# A minibinder against ribosomal protein bL9

The target was large ribosomal subunit protein bL9 from Candidatus Uhrbacteria bacterium.

Target sequence: MKVVFLQTVKKVAQKGVVKEVADGYARNFLIPHGLAKPATAEALQELKAEAERRKREAEEDLARVERIADSLDGYELEITVKISPAGTFYGGLAVKRISEELKKRGFSIAPEQISFKTDGPIKEPGAYEAVINFDHGLEAEIKIMVEGKEETL

Starting binder sequence: QQQQEQKEEIIQELIQAIQQLEQEVQEVEEEQEQAAQLEKQMLQQLGGGGGSSARERVRRIFARIRKRFRKRKRPIYRRIYFLRTELEDA

Predicted starting complex, target first:
Amino acid sequence: MKVVFLQTVKKVAQKGVVKEVADGYARNFLIPHGLAKPATAEALQELKAEAERRKREAEEDLARVERIADSLDGYELEITVKISPAGTFYGGLAVKRISEELKKRGFSIAPEQISFKTDGPIKEPGAYEAVINFDHGLEAEIKIMVEGKEETL
Amino acid sequence: QQQQEQKEEIIQELIQAIQQLEQEVQEVEEEQEQAAQLEKQMLQQLGGGGGSSARERVRRIFARIRKRFRKRKRPIYRRIYFLRTELEDA
Repeated sequence: MKVVFLQTVKKVAQKGVVKEVADGYARNFLIPHGLAKPATAEALQELKAEAERRKREAEEDLARVERIADSLDGYELEITVKISPAGTFYGGLAVKRISEELKKRGFSIAPEQISFKTDGPIKEPGAYEAVINFDHGLEAEIKIMVEGKEETL
Repeated sequence: QQQQEQKEEIIQELIQAIQQLEQEVQEVEEEQEQAAQLEKQMLQQLGGGGGSSARERVRRIFARIRKRFRKRKRPIYRRIYFLRTELEDA
């Protein structure tokens, strides 16, 4: 009988293969163990439909990530931080703060996705670049404009 | 049997295509690293005394270069993603 393999069976077939096998082998071993099912017209259509659905889902996932990356690429993020009398930030500006500021502007970006071009946290006012990493090798680059604000006593 | 052999050939073709595309990404990334080193050298030569306008022009130029590298890599990563999806179905 023809069967479609649901799992790879060593020296017999790989997952997804349609193969003619002995009726007793299929009925008494492969099918009862969930290793294969009969290759009916319905089973073959189901396999094809699953492949098409997976492809469609991949296309939609990629398009979603691309839209987010395109919206962020070249985005200018303005941040004001407290500065010391010496003109440096108390403790530096880390990726967590960038993530929080992006969230306020409607971008859901985790701190793990953000990389500064500079070594270490931002410690002074100025213009900086950061890379936002996404799935599937996609990236965006944002510009961070950091302004210092002296705390009033 | 014949179906099994054809499927194994398709899987090998997909694997080889993915490997070649991954090599193409690596080549782009090597060019990116060279551009990053050049930006670093140019900014060092300007120092703080080269004027903020000159440093900003250098930064803008290399930001555009990095954008072009991102644009070059995107279609390659797209092909890798779809090939891996196809490999999973094979």

All structures and binding changes were predicted by a computational model rather than measured.

## The basic and aromatic face of binder helix 2

Predicted affinity after E39L, R74Y and Y77L stood far below that of the running best, the starting design. Binder Glu39 and Arg74 had formed salt bridges with target Lys117 and Asp70, while Tyr77 lay against target His136 and Gly137. The variant could not be placed reliably, perhaps because those charge pairs were gone.

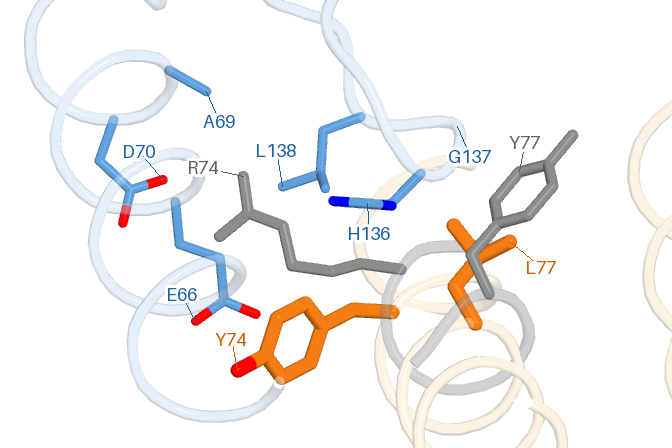
R74Y and Y77L overlaid on the earlier pose, with old side chains gray, new ones orange and target residues, including Asp70, His136 and Leu138, blue. Throughout, dashed lines are the polar contacts of just the one model drawn; the text counts only contacts that most of the models share.

Set against the running best, the Q3M, R70H and R74T variant was far inferior in predicted binding. Binder Gln3 had only grazed the target, but Arg70 had paired with target Asp73 and Glu141. No clear binding mode emerged; histidine and threonine probably lacked the arginines' reach and charge.

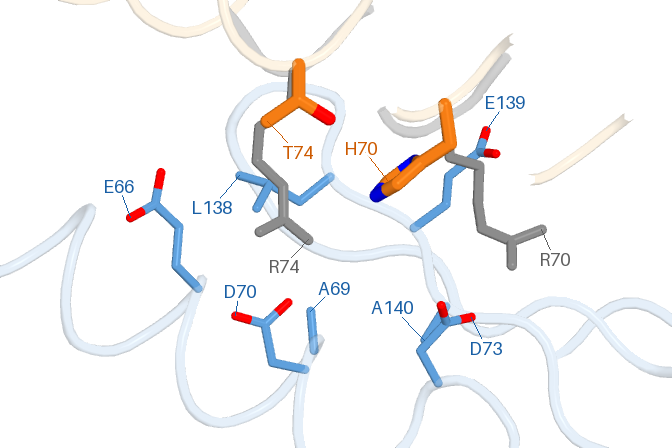
R70H and R74T overlaid on the earlier pose, near target Asp70, Asp73 and Glu139.

In modelled binding, R74H, Y81I and D89V were a large step backward. Besides removing Arg74, they replaced Tyr81, which had hydrogen-bonded to target Asp61 and rested on Ala58, Leu62 and His136, and Asp89, the partner of target Arg54. The complex was too uncertain to show which loss mattered.

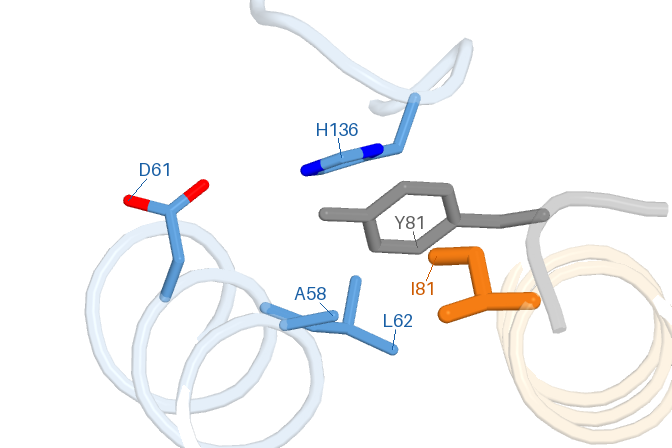
Y81I with target Ala58, Asp61, Leu62 and His136.

With K73N, R74Y and R78K, predicted binding went down sharply. The original side chains had paired with target Glu139, Asp70 and Glu66, respectively. Only position 78 stayed positive, so a poorer match to this acidic surface may explain why the binder found no dependable placement.

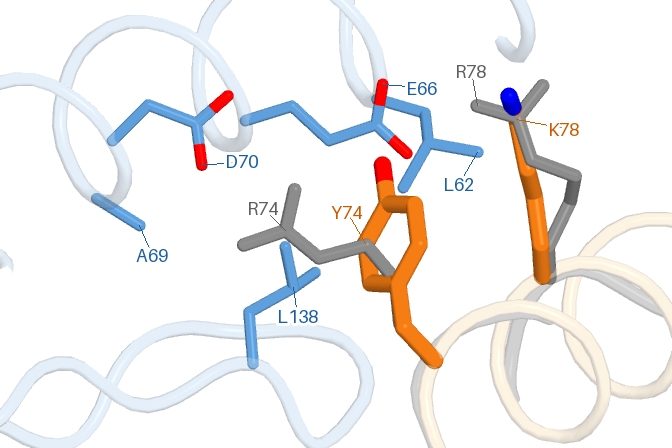
R74Y and R78K overlaid on the earlier pose, near target Leu62, Glu66 and Asp70.

Computed affinity after Q3K, Q4N and R78P fell far below that of the running best. The glutamines had been marginal contacts, whereas Arg78 had met target Leu62 as well as Glu66. The binding geometry was unresolved, and proline may have distorted the main binding helix.

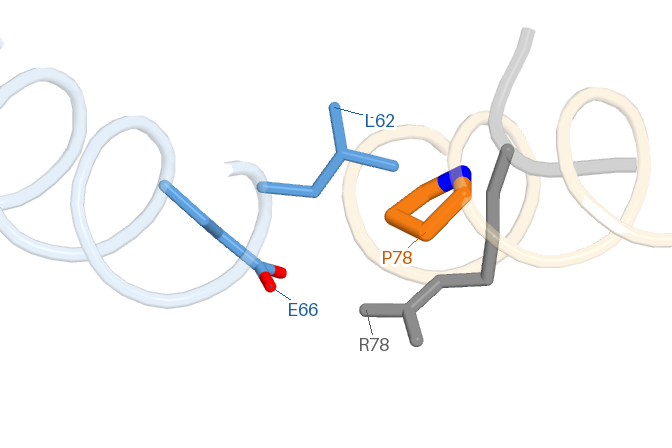
R78P with target Leu62 and Glu66.

The R78I, E88A and A90S variant was predicted to bind far less well than the running best. Binder Glu88 had made no lasting contact, and Ala90 only brushed target Lys15. Isoleucine cannot pair with target Glu66 and, being β-branched, suits helices less well, but without a trustworthy structure the cause stayed open.

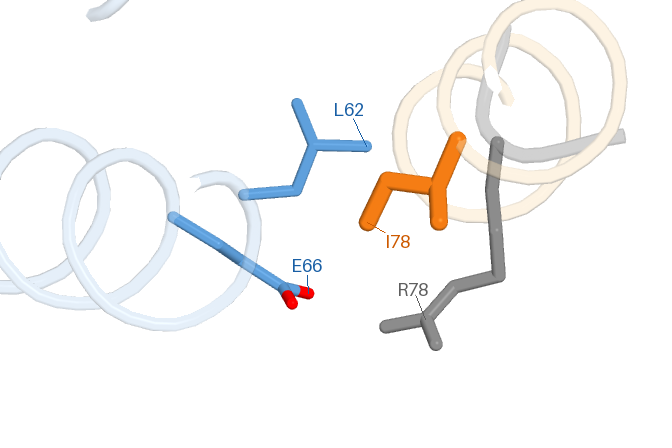
R78I with target Leu62 and Glu66.

## The rim and the target's His136 loop

For predicted binding, Q1H, Q3E and T85V were an improvement, and all were carried forward. Binder position 1 stayed free, Glu3 came within faint reach of target Lys2, and Val85 skimmed target Lys55 and Ala58 where threonine had skimmed Arg54 and Ala58. Charge attraction or added nonpolar surface may have helped, though such light contacts explained little.

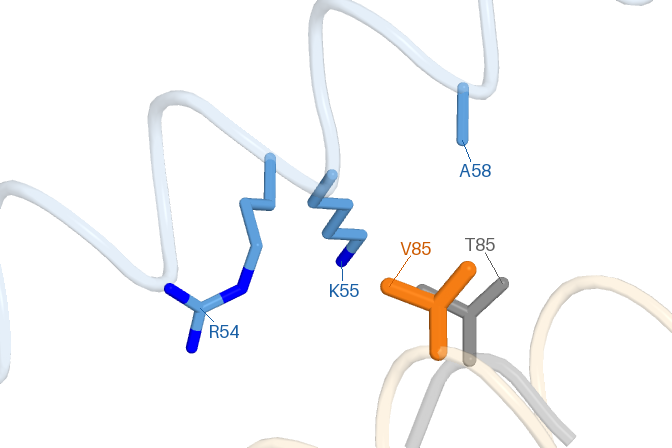
T85V with target Arg54, Lys55 and Ala58.

With K7R, I76Y and Y77R, predicted binding stayed about level, and the running best was kept. Binder position 7 still grazed target Val17, and 76 remained unengaged. Arg77 gave up tyrosine's contact with target His136 but hydrogen-bonded to the Gly137 backbone. Elsewhere, binder Arg74 gained a salt bridge to target Glu66 while binder Lys67 lost its bridge to Asp73, among shifts that may have cancelled out.

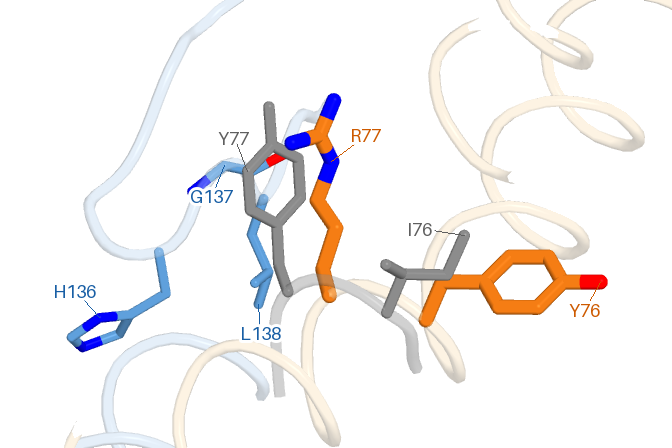
Y77R and I76Y with target His136, Gly137 and Leu138.

Expected affinity after E39Y, Y77H and R78L stood far below that of the running best. The mutations removed the acid facing target Lys117, shrank the ring against the target's His136 loop and replaced Arg78, which by now only leaned on target Leu62. No credible complex was available to separate these effects.

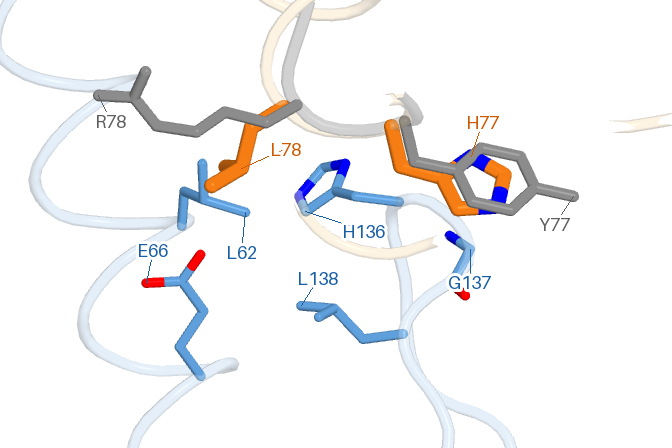
Y77H and R78L overlaid on the earlier pose, near target Leu62, His136 and Gly137.

Compared with the running best, the R70H, Y77K and D89W variant was far inferior in modelled binding. Its placement was uncertain. Since position 77 had already accepted a basic residue, the likelier causes were losing binder Arg70's bridges to target Asp73 and Glu141, or putting a bulky ring where aspartate had paired with target Arg54.

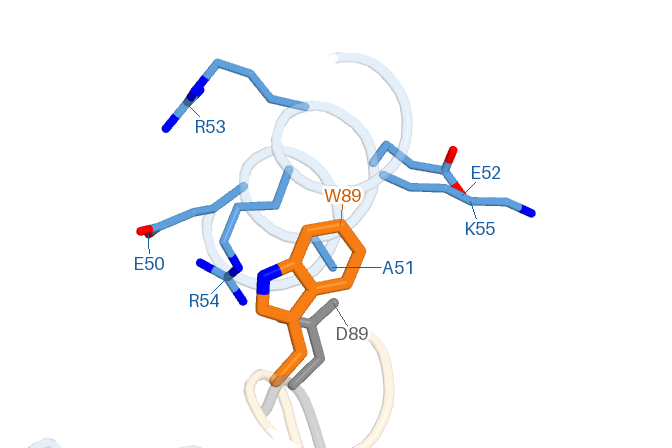
D89W overlaid on the earlier pose, near target Ala51, Arg54 and Lys55.

## The target helix from Ala51 to Asp70

In terms of predicted binding, K67T, V85F and A90V were a large step backward. Phe85 pressed against target Arg54, Lys55 and Ala58, a fuller contact than valine's, but Thr67 lost the salt bridge to target Asp73, and Val90 stayed peripheral. Binder Tyr81 also lost its hydrogen bond to target Asp61, and Asp89 its contact with target Ala51, suggesting that the new ring displaced its neighbours.

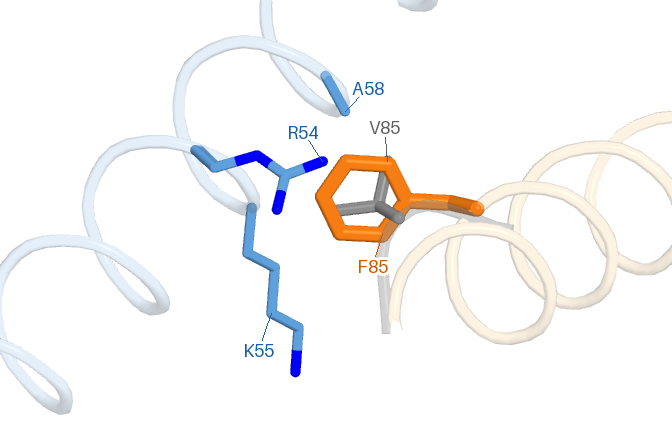
V85F with target Arg54, Lys55 and Ala58.

With K7R, R78A and E86D, predicted binding went up, making this the running best. Asp86 formed a salt bridge with target Lys55 that the longer glutamate had not, a plausible but unisolated source of the gain. Arg7, like lysine, just brushed target Val17. Ala78 kept only a trace of contact with target Leu62, so arginine was dispensable there in this background.

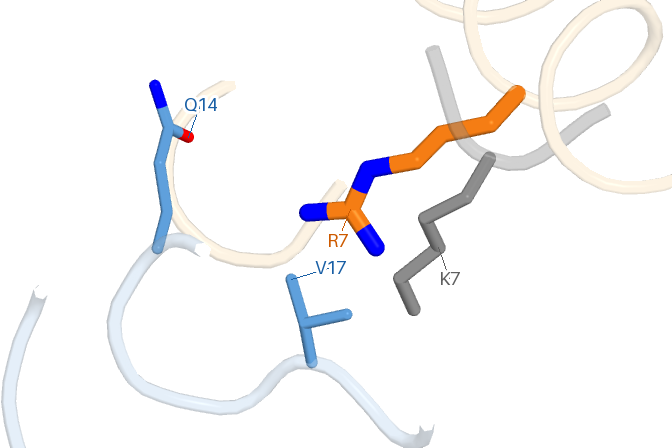
K7R with target Gln14 and Val17.

Predicted affinity after E39R, R74Q and F82Y lay far below that of the running best. The mutations reversed the charge facing target Lys117, neutralized the partner of target Asp70 and added a hydroxyl to the ring seated on target Ala58, Glu59 and Leu62. Any of these could explain the lack of a well-defined complex.

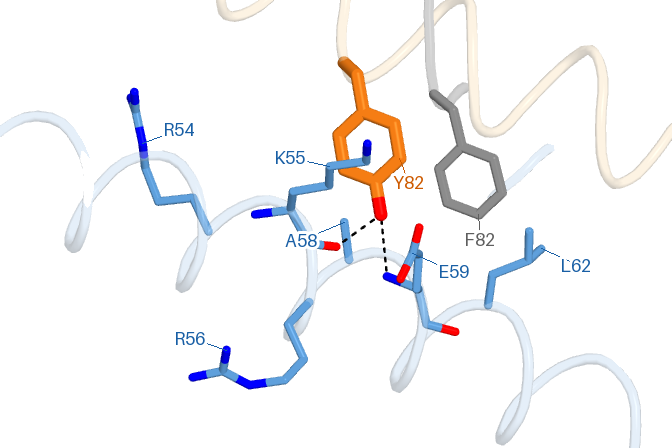
F82Y with target Ala58, Glu59 and Leu62.

The K73F, R74T and D86F variant proved far inferior to the running best in computed binding. Each mutation removed a salt-bridging side chain, opposite target Glu139, Asp70 and Lys55 respectively. No reliable arrangement appeared, consistent with uncharged residues being poor partners for these sites.

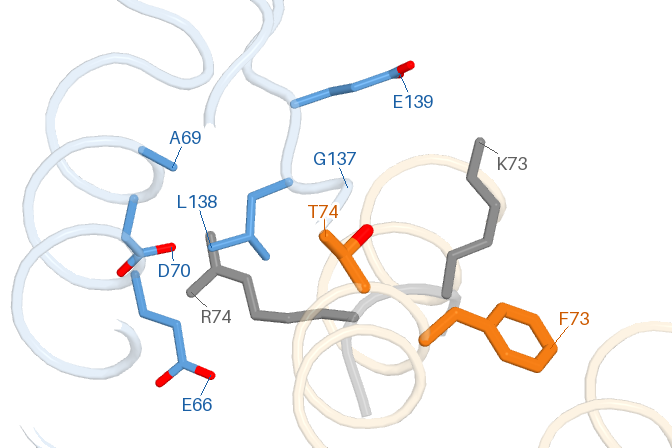
R74T and K73F with target Asp70, Leu138 and Glu139.

In modelled binding, R74I, Y77S and Y81A were a major setback. Serine and alanine probably could not cover the surface that the tyrosines had occupied around target Leu62, His136 and Gly137, and isoleucine offered target Asp70 no charge. The binder's position was left in doubt.

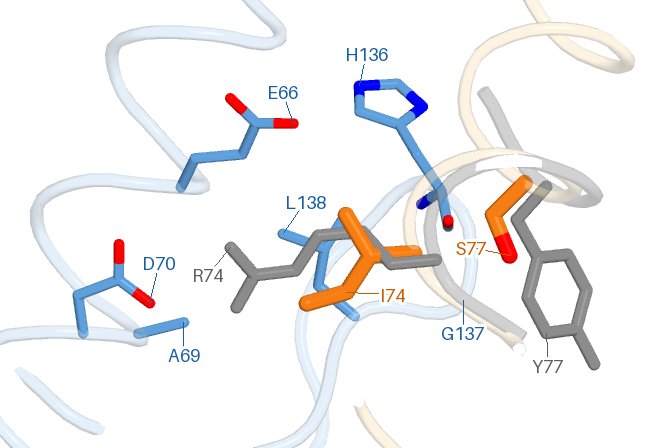
R74I and Y77S overlaid on the earlier pose, near target Asp70, His136 and Leu138.

## The ends of the site, at target Lys117 and Arg54

With E39D, R66H and D89F, predicted binding went down. Asp39 kept its charge but no longer engaged target Lys117, apparently being too short. His66 lost arginine's salt bridges to target Glu129 and Glu141. Phe89 lay against target Arg54, without aspartate's charge pairing or its contact with Ala51.

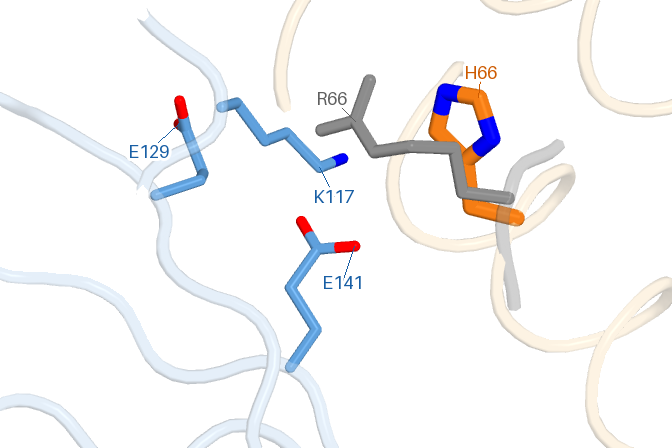
R66H with target Lys117, Glu129 and Glu141.

Computed affinity after R59I, F82S and V85F stood far below that of the running best. Binder Arg59 and Val85 had made only light contacts, whereas Phe82 had covered target Ala58, Glu59 and Leu62. No convincing complex formed, suggesting that a ring at position 85 could not replace the one at 82.

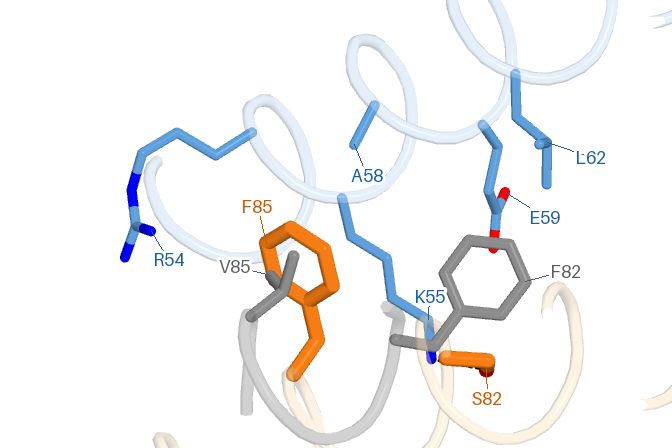
V85F and F82S with target Lys55, Ala58, Glu59 and Leu62.

Set against the running best, the A17L, E33V and D89N variant was superior in predicted binding and was kept. Asn89 exchanged the salt bridge with target Arg54 for a hydrogen bond, stayed against Ala51 and bonded to its backbone, plausibly because an amide can donate hydrogen bonds where a carboxylate cannot. Binder Glu3 also gained a salt bridge with target Lys2. Leu17 and Val33, like their predecessors, had no stable target contact, though indirect effects remained possible.

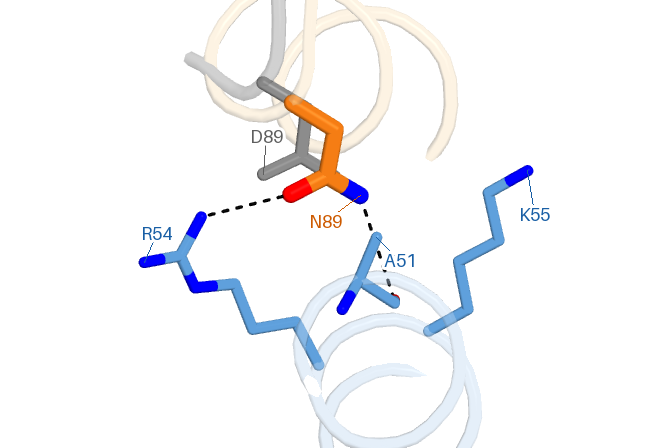
D89N with target Ala51, Arg54 and Lys55.

## The whole interface

That variant was the best overall, with predicted binding far better than at the start. It carried Q1H, Q3E, K7R, A17L, E33V, R78A, T85V, E86D and D89N, and its interface was modelled with confidence.

Final binder sequence: HQEQEQREEIIQELIQLIQQLEQEVQEVEEEQVQAAQLEKQMLQQLGGGGGSSARERVRRIFARIRKRFRKRKRPIYARIYFLRVDLENA

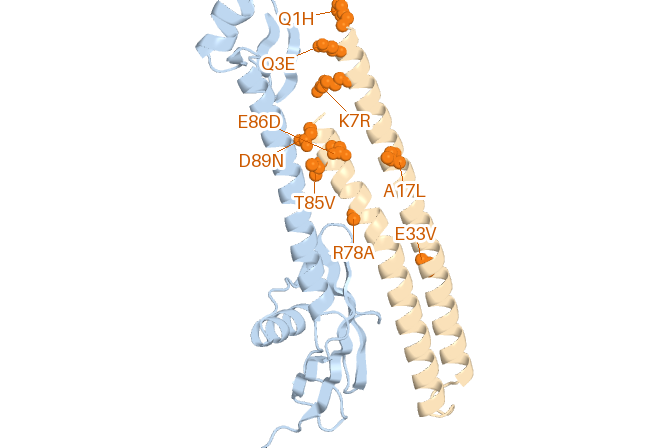
The final complex, with the target pale blue, the binder pale orange and side chains that differ from the start as orange spheres.

The predictions favored a helix presenting long basic side chains to the target's acids: binder Arg66 to Glu129 and Glu141, Lys67 to Asp73, Arg70 to Asp73 and Glu141, Lys73 to Glu139, and Arg74 to Asp70. Beside these, they favored binder aromatics Tyr77, Tyr81 and Phe82 over target Ala58, Leu62 and the His136 loop, although one variant tolerated arginine at 77. Toward the edges, the preferred design had acids at binder positions 3, 39 and 86 facing target lysines, a compact valine at 85 and a hydrogen-bonding asparagine at 89. Alanine sufficed at 78.

Because mutations always came in groups, these preferences are inferences. The predictions argued against replacing binder Arg74 or Arg70, altering the rings at 81 and 82, shortening or neutralizing Glu39, putting proline in the binding helix, and adding bulky aromatics at 85 or 89.